# Editing a nanobody against lipoprotein LpqH

The target is lipoprotein LpqH from Mycobacteriaceae: MLTAKGPVQCTDDASGIRTIKVGPDSEYTAEVTSDENFSVVKMDFGVVDGVPMQVRTSGGTVPAQGRKSGNSYSIVGTAQGTDPSTKSVVKKDFKFEATCP

The starting nanobody, numbered sequentially along its chain: QVQLVESGGGSVQAGGSLRLSCAASGSIFEIPIMGWYRQAPGKQRELVAAILNNGHTNYADFVKGRFTISRDNAKNTVYLQMNSLKPEDTAVYYCKAREDGGWDTSETYHYWGQGTQVTVSS

Folding the sequences together gives this model.
């Protein structure tokens, strides 16, 4: 299970995407829509046991469910990556909770 | 490498309509976001509308329901239907796409089209 911990930084861009970074090195990142119709765009959990682990849309579907309450976000789902040495697909469940300042 | 080609620009009278198209081609993994920006003479480039591949849309406030963005994911093509055009909509309209790389990287790439002129006369 991947779990986000540490300081939270949030920035908004002009296209309506909020980037939420968690951790002392901002190593966990979530990109979400900033409006009332909350959607996850992408999540990046960095390299985990040699595998870059991400949540990404594929065919219009994102393997994550979340909700926003004020500036607080709670997102759960399954991150995926391809192990560069074995070429195998790796999947890990995650829990991402953050409150933007 | 992704290439973006806009089409559908031109001249219309106020109150008219135009439909812009932008097709992405090349070696493509995934394009989660496509959108339209515009730049009028003497102004900065500004967002008009963006659309995610799940259909989520975001519009600039000045659009006020006059424009509709849509996309065809199978063709990697984004459209902008522009209705009730005003002279202040005169600008070069640019397509933008964000491409995510392969699953062995977290890199993202951003591409711009060459722009298409929209001219609205009173």
């Amino acid at each position: 299970m991947l779990t986000a911990k540490g300081p939270v930084q949030c920035t908004d861009d002009a296209s309506g995407i909020r980037t939420i970074k968690v951790g002392p090195d901002s190593e966990y990142t979530a990109e979400v829509t900033s409006d009332e119709n909350f959607s996850v765009v992408k999540m990046d959990f960095g390299v985990v046991d040699g595998v870059p682990m991400q949540v990404r849309t594929s065919g219009g579907t994102v393997p994550a469910q979340g909700r926003k309450s004020g500036n607080s976000y709670s997102i759960v789902g399954t991150a995926q990556g391809t192990d560069p040495s074995t070429k195998s697909v790796v999947k890990k469940d995650f829990k991402f909770e953050a409150t933007c300042p | 490498q992704v290439q973006l080609v806009e089409s559908g620009g031109g001249s219309v009278q106020a109150g008219g309509s135009l439909r812009l198209s932008c097709a992405a081609s090349g070696s493509i993994f995934e394009i989660p976001i496509m959108g339209w920006y515009r730049q009028a003479p003497g102004k900065q480039r500004e967002l008009v509308a963006a659309i995610l591949n799940n259909g989520h849309t975001n519009y600039a406030d000045f659009v006020k329901g006059r424009f509709t963005i849509s996309r065809d994911n199978a063709k990697n093509t984004v459209y902008l239907q522009m209705n009730s055009l005003k002279p202040e909509d005169t600008a070069v309209y640019y397509c933008k796409a964000r491409e995510d790389g392969g699953w062995d990287t977290s890199e993202t790439y951003h591409y711009w089209g060459q722009g298409t002129q929209v001219t609205v006369s009173s």

All structures and binding outcomes here are computed predictions, not measurements.

1. Does the N53T + W103Y candidate show enhanced predicted affinity over the starting design? Result: Yes, enhanced. In CDR2, N53 hydrogen bonds to target T57, whereas threonine rests against target G60 and bonds to its backbone. In CDR3, tyrosine takes over tryptophan's place against target Q54, R56 and Q80. Binder E30 also gains a hydrogen bond to the backbone of target G59. Neither edit can be credited alone, and both enter the current lead.

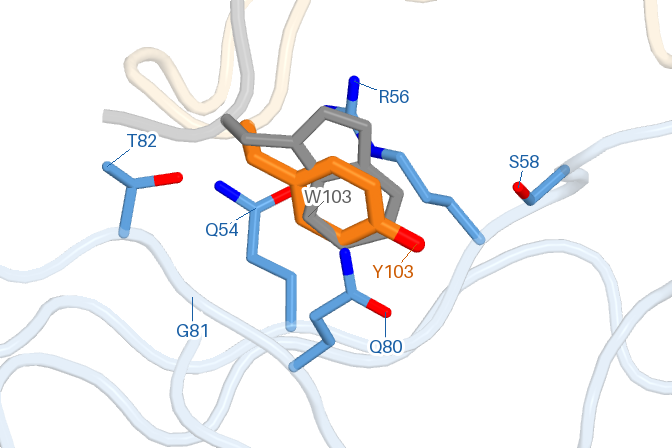
W103Y beside target Q54, R56 and Q80, with the old side chain gray, the new one orange and target residues blue. Here and below, any dashes link polar atoms that lie close in one sampled model; the discussion ignores those that don't recur across predictions.

2. Does T53V + H56Q + T108D cost us anything in predicted binding? Result: Yes, a great deal. Valine resembles threonine without the hydroxyl, and CDR2 position 53 loses its hold on target G60. Nearby, glutamine keeps histidine's hydrogen bonds to target T33 and D35 but drops its contacts with N37, F38 and S39. In CDR3, D108 and D100 gain salt bridges to target R56, which apparently cannot make up for the losses.

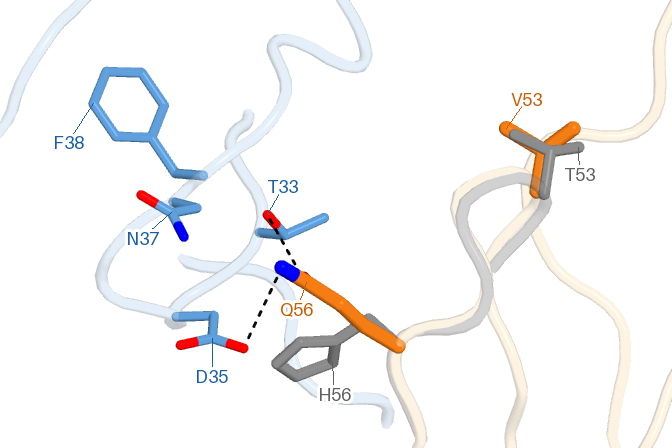
H56Q and T53V with target T33, D35, N37 and F38, the old binder laid onto the new pose.

3. Does T53L + G101M + Y103K undermine the current lead's predicted binding? Result: Yes, severely. No reliable pose emerges, so only the old contacts offer clues. The edits remove the hydroxyl beside target G60, add bulk where the CDR3 backbone bonds to target R56, and swap the ring against that arginine for a like charge. Any of these could be responsible.

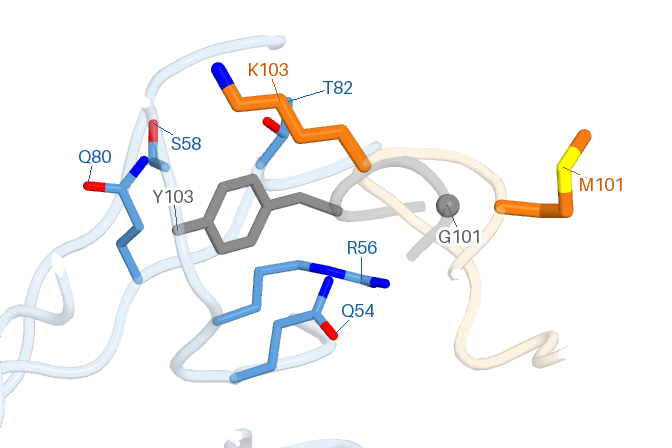
Y103K and G101M with target Q54, R56 and Q80.

4. N54S + D100M + Y103V: keep or toss, binding-wise? Result: Toss; predicted binding is far worse. In the current lead, CDR2's N54 hydrogen bonds to target S39, while D100 only grazes target K42 and R56. Valine is probably too short to cover target Q54, R56 and Q80 as Y103 does, but the candidate has no trustworthy pose to confirm that.

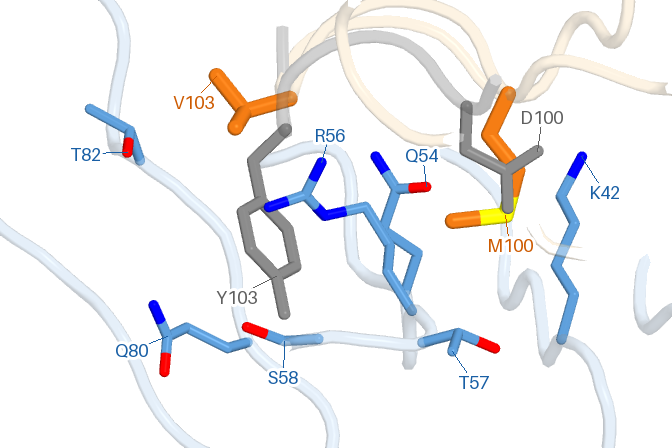
Y103V and D100M with target K42, Q54, R56 and Q80.

5. Is there any predicted binding benefit from H56S + Y103G + T108S? Result: None. It's a major liability, and the binding pose is uncertain. All the side chains shrink. T108 has little contact to lose, but H56 touches target T33, D35 and N37 through S39, and Y103 covers target Q54, R56 and Q80. Stripping away both rings plausibly leaves too little to anchor the loops.

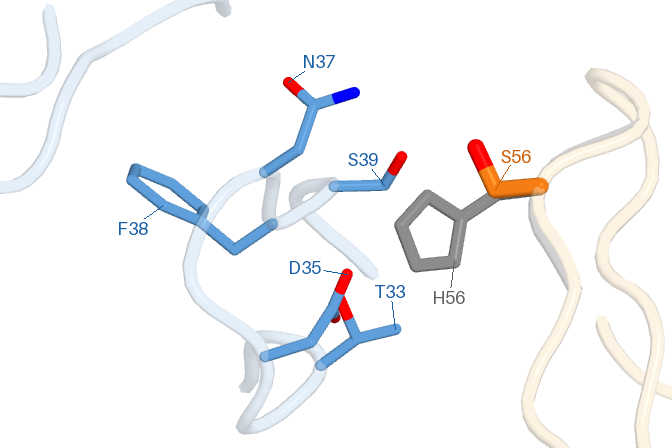
H56S with target T33, D35 and S39, the variant laid onto the earlier design's pose.

6. In the computational model, does S106L tighten or loosen the complex? Result: Neither; it is about the same. This CDR3 position trades serine's hydrogen bond to target D44 for leucine's packing against D44, G46, P52 and Q54, keeping its backbone bond to K42. Binder Y103 and D104 pick up target T82, while T53 lets go of target G60. Gains and losses seem to cancel, and the current lead stays.

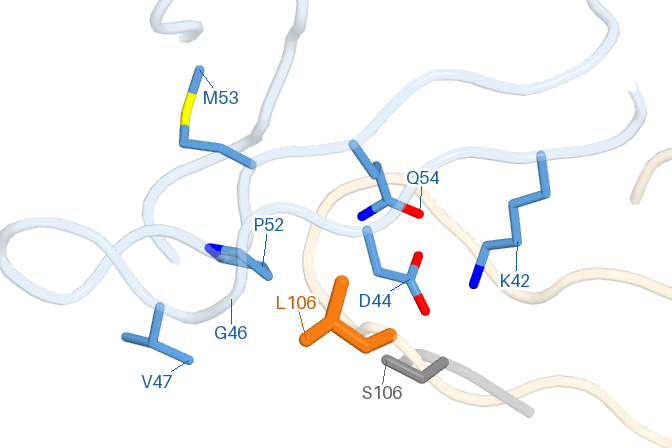
S106L with target D44, G46, P52 and Q54.

7. Does the E30S candidate show enhanced predicted affinity over the current lead? Result: No, sharply diminished. From CDR1, glutamate lies along target T57 and S58 and hydrogen bonds to the G59 backbone. Serine just brushes target T57, and binder T53 loses its bond to target G60 too. Holding this target loop appears to take glutamate's longer reach.

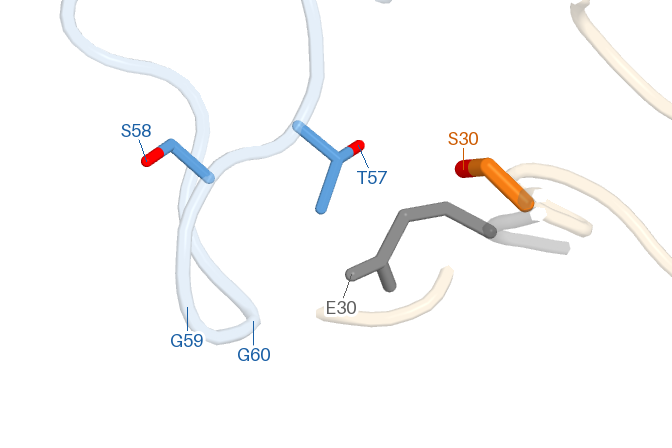
E30S with target T57, S58, G59 and G60.

8. Does N54W + Y103W + S106L cost us anything in predicted binding? Result: No, it gains. W54 retains asparagine's hydrogen bond to target S39 and spreads its ring over V40, V41, T57, V62 and P63, a largely nonpolar patch. The restored W103 keeps tyrosine's packing and adds a backbone bond to target T82, while L106 again settles by target P52. Since S106L alone changed little, W54 is a tempting explanation, but no candidate isolates it. All three edits join the current lead.

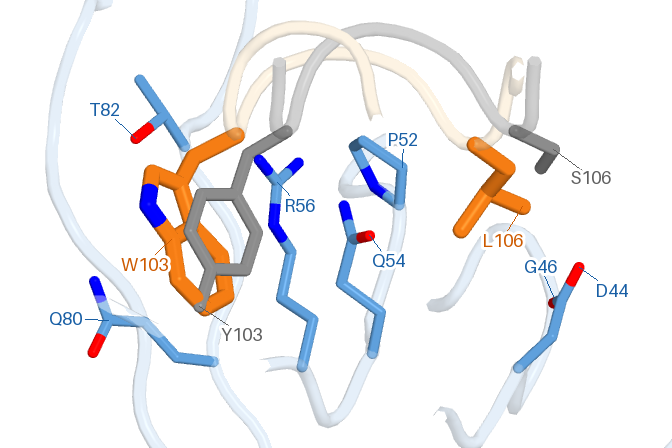
Y103W and S106L with target D44, P52, Q54, R56, Q80 and T82.

9. Does D100F + G101D + T108I undermine the current lead's predicted binding? Result: Yes, badly. Before these CDR3 edits, D100 and T108 sit against target K42 and the G101 backbone bonds to target R56. Afterward, the model cannot place the binder with confidence. Greasy side chains may suit that lysine's charge poorly, or the loop may need glycine's flexibility.

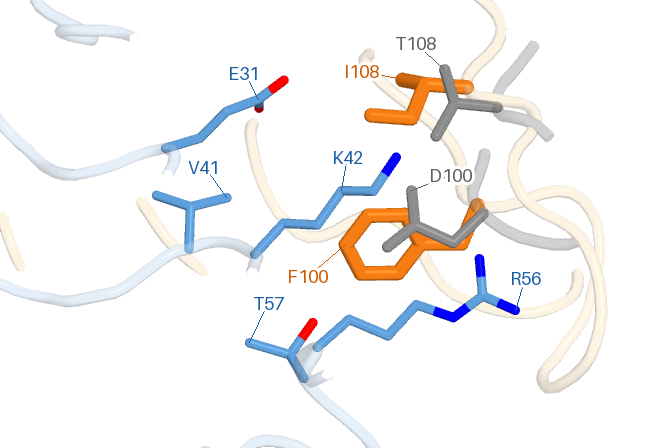
D100F and T108I with target E31, K42 and R56.

10. D100L: keep or toss, binding-wise? Result: Toss; predicted binding falls steeply. Aspartate touches target K42, and leucine touches both K42 and R56, but brings no negative charge to complement them. Farther away, binder E30, T53 and W54 lose contacts with target G59, G60 and S39, respectively. The acid may help seat the whole binder.

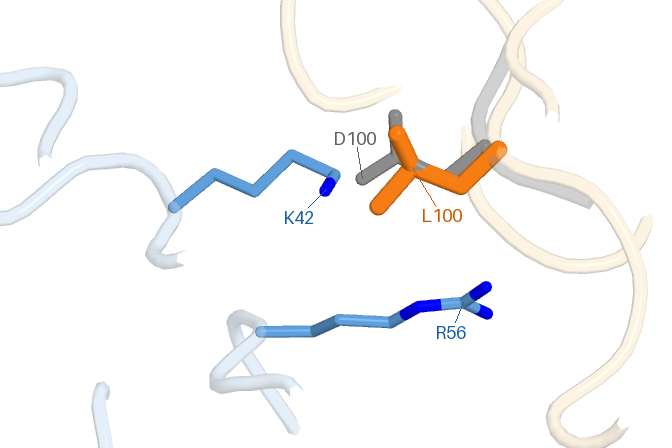
D100L with target K42 and R56.

11. Is there any predicted binding benefit from T108F? Result: None. It's a serious liability. Threonine fits against target K42, whereas phenylalanine only skims K42 and E31. Binder D100 loses its contact with that lysine, binder R98 ends up near its like charge, and E30's bond to target G59 disappears. A large ring seems to disturb this charged corner.

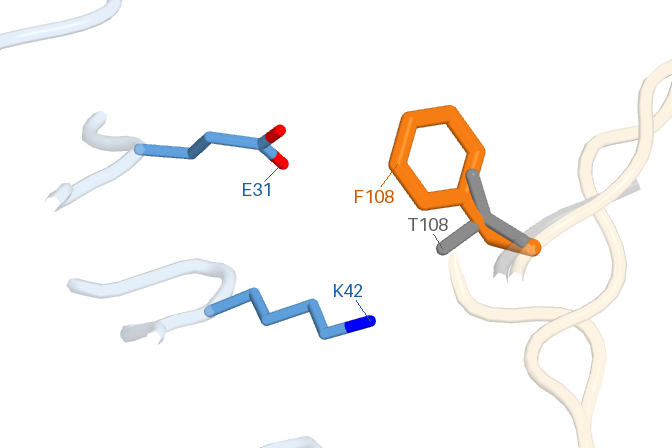
T108F with target E31 and K42.

12. In the computational model, does L52P + D100Y tighten or loosen the complex? Result: It loosens it considerably. Y100 reaches target K42 and R56 and bonds to the V41 backbone, but gives up aspartate's charge. In CDR2, proline loses leucine's light touch on target T33 and V41, while binder T53 and W54 lose contacts with target G60 and S39. Proline may distort the loop, though the charge loss could suffice.

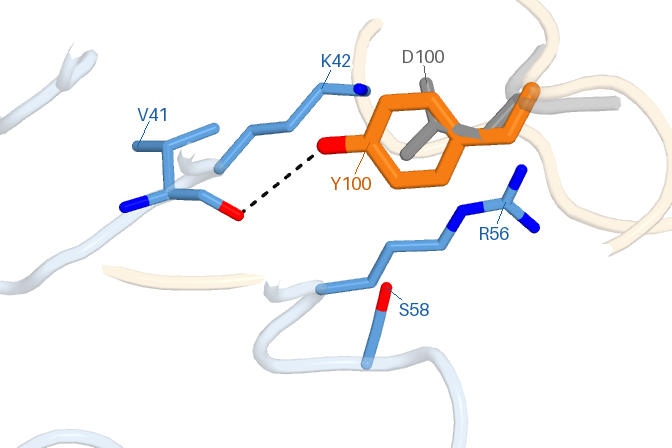
D100Y with target V41, K42 and R56.

13. Does the T57P + R98E candidate show enhanced predicted affinity over the current lead? Result: No, greatly diminished, with no dependable pose. Binder R98, in CDR3, forms a salt bridge with target E31, so glutamate there would probably be repelled. Binder T57 hardly meets target D35, but a proline could strain CDR2 right beside H56.

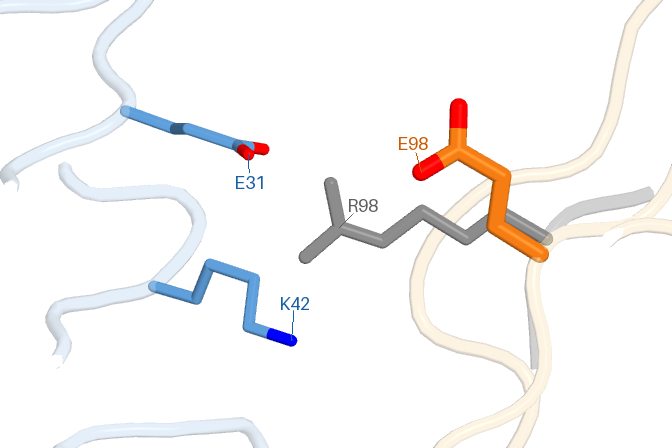
R98E with target E31 and K42.

14. Does N58D + R98T + G101Y cost us anything in predicted binding? Result: Yes, heavily. The binder adopts a different pose, abandoning the bond from CDR2's N58 to the target S15 backbone, R98's salt bridge to target E31 and G101's bond to target R56. D58 now pairs with target R67, T98 meets target P63 and Q65, and Y101 finds no lasting partner. These new contacts appear a poor substitute for the original site.

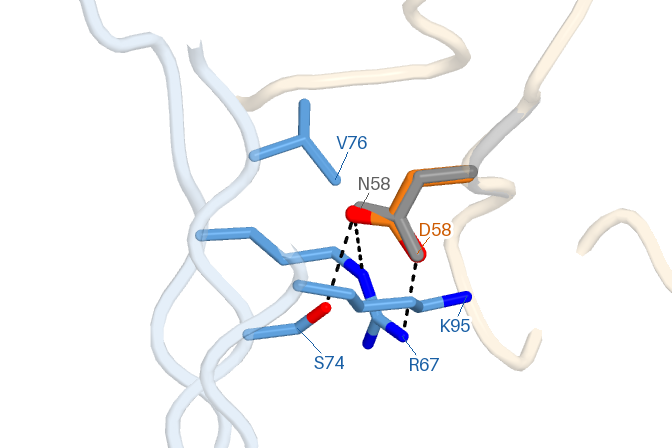
N58D with target R67, S74 and K95, the old binder laid onto the new pose.

15. Does G102P undermine the current lead's predicted binding? Result: No, it builds on it. Glycine's backbone hydrogen bond to target R56 disappears, and proline makes only glancing contact there. However, binder D100 gains a salt bridge to R56, and D104 gains one to target K87. Proline may stiffen CDR3 in a shape that presents these acids well. The edit is carried into the current lead.

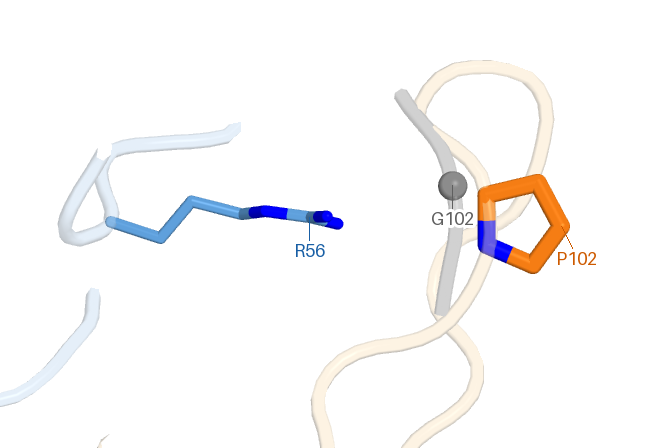
G102P with target R56.

16. D100L, this time alongside P102: keep or toss, binding-wise? Result: Toss; predicted binding is again far worse. Leucine lies against target K42 and R56 but cannot replace aspartate's salt bridge to R56. Binder E30 also loses target S58 and G59. The penalty in both backgrounds suggests that packing here is no substitute for the acid.

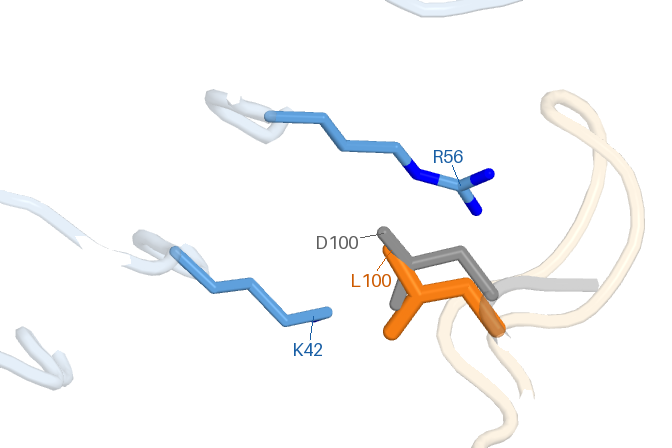
D100L with target K42 and R56.

The best design overall is candidate 15, which differs from the start by N53T + N54W + G102P + S106L. It has a confidently modelled interface and far better predicted binding than the starting nanobody.

Its sequence is: QVQLVESGGGSVQAGGSLRLSCAASGSIFEIPIMGWYRQAPGKQRELVAAILTWGHTNYADFVKGRFTISRDNAKNTVYLQMNSLKPEDTAVYYCKAREDGPWDTLETYHYWGQGTQVTVSS

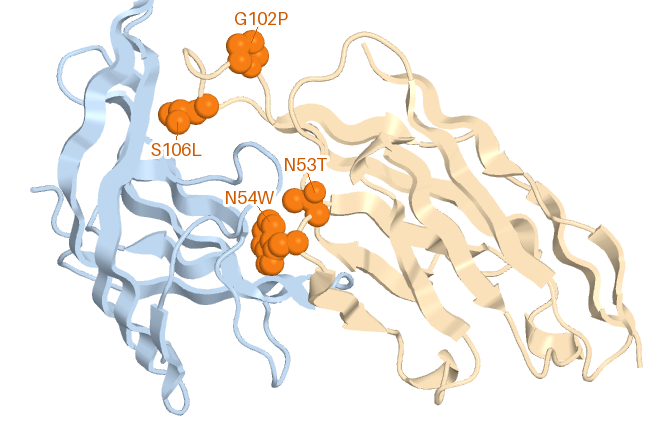
The final complex, with the target pale blue, the binder pale orange and side chains that differ from the start as orange spheres.

So what does LpqH want from a binder? Along target residues 57 to 60, the predictions favor a long polar side chain at binder position 30, with threonine at 53 beside it. They favor designs with tryptophan at 54 over target V41, V62 and P63, histidine at 56 against target T33, D35 and N37, and an aromatic ring at 103 across target Q54, R56 and Q80, although these positions were only edited in combinations. Framework L47 and CDR2's N58 hold the edge at target S15.

In CDR3, the predictions favor complementary charges: R98 for target E31, D100 for target R56 and D104 for target K87. They also favor proline at 102 and a compact threonine at 108, while 106 accepts serine or leucine. Every candidate replacing G101, whose backbone bonds to target R56, fares worse, though always with other edits present.

The clearest things to avoid, according to the predictions, are shortening E30 to serine, making D100 hydrophobic and putting a bulky ring at 108. Candidates that give up the ring at 103 or the positive charge at 98 also do poorly.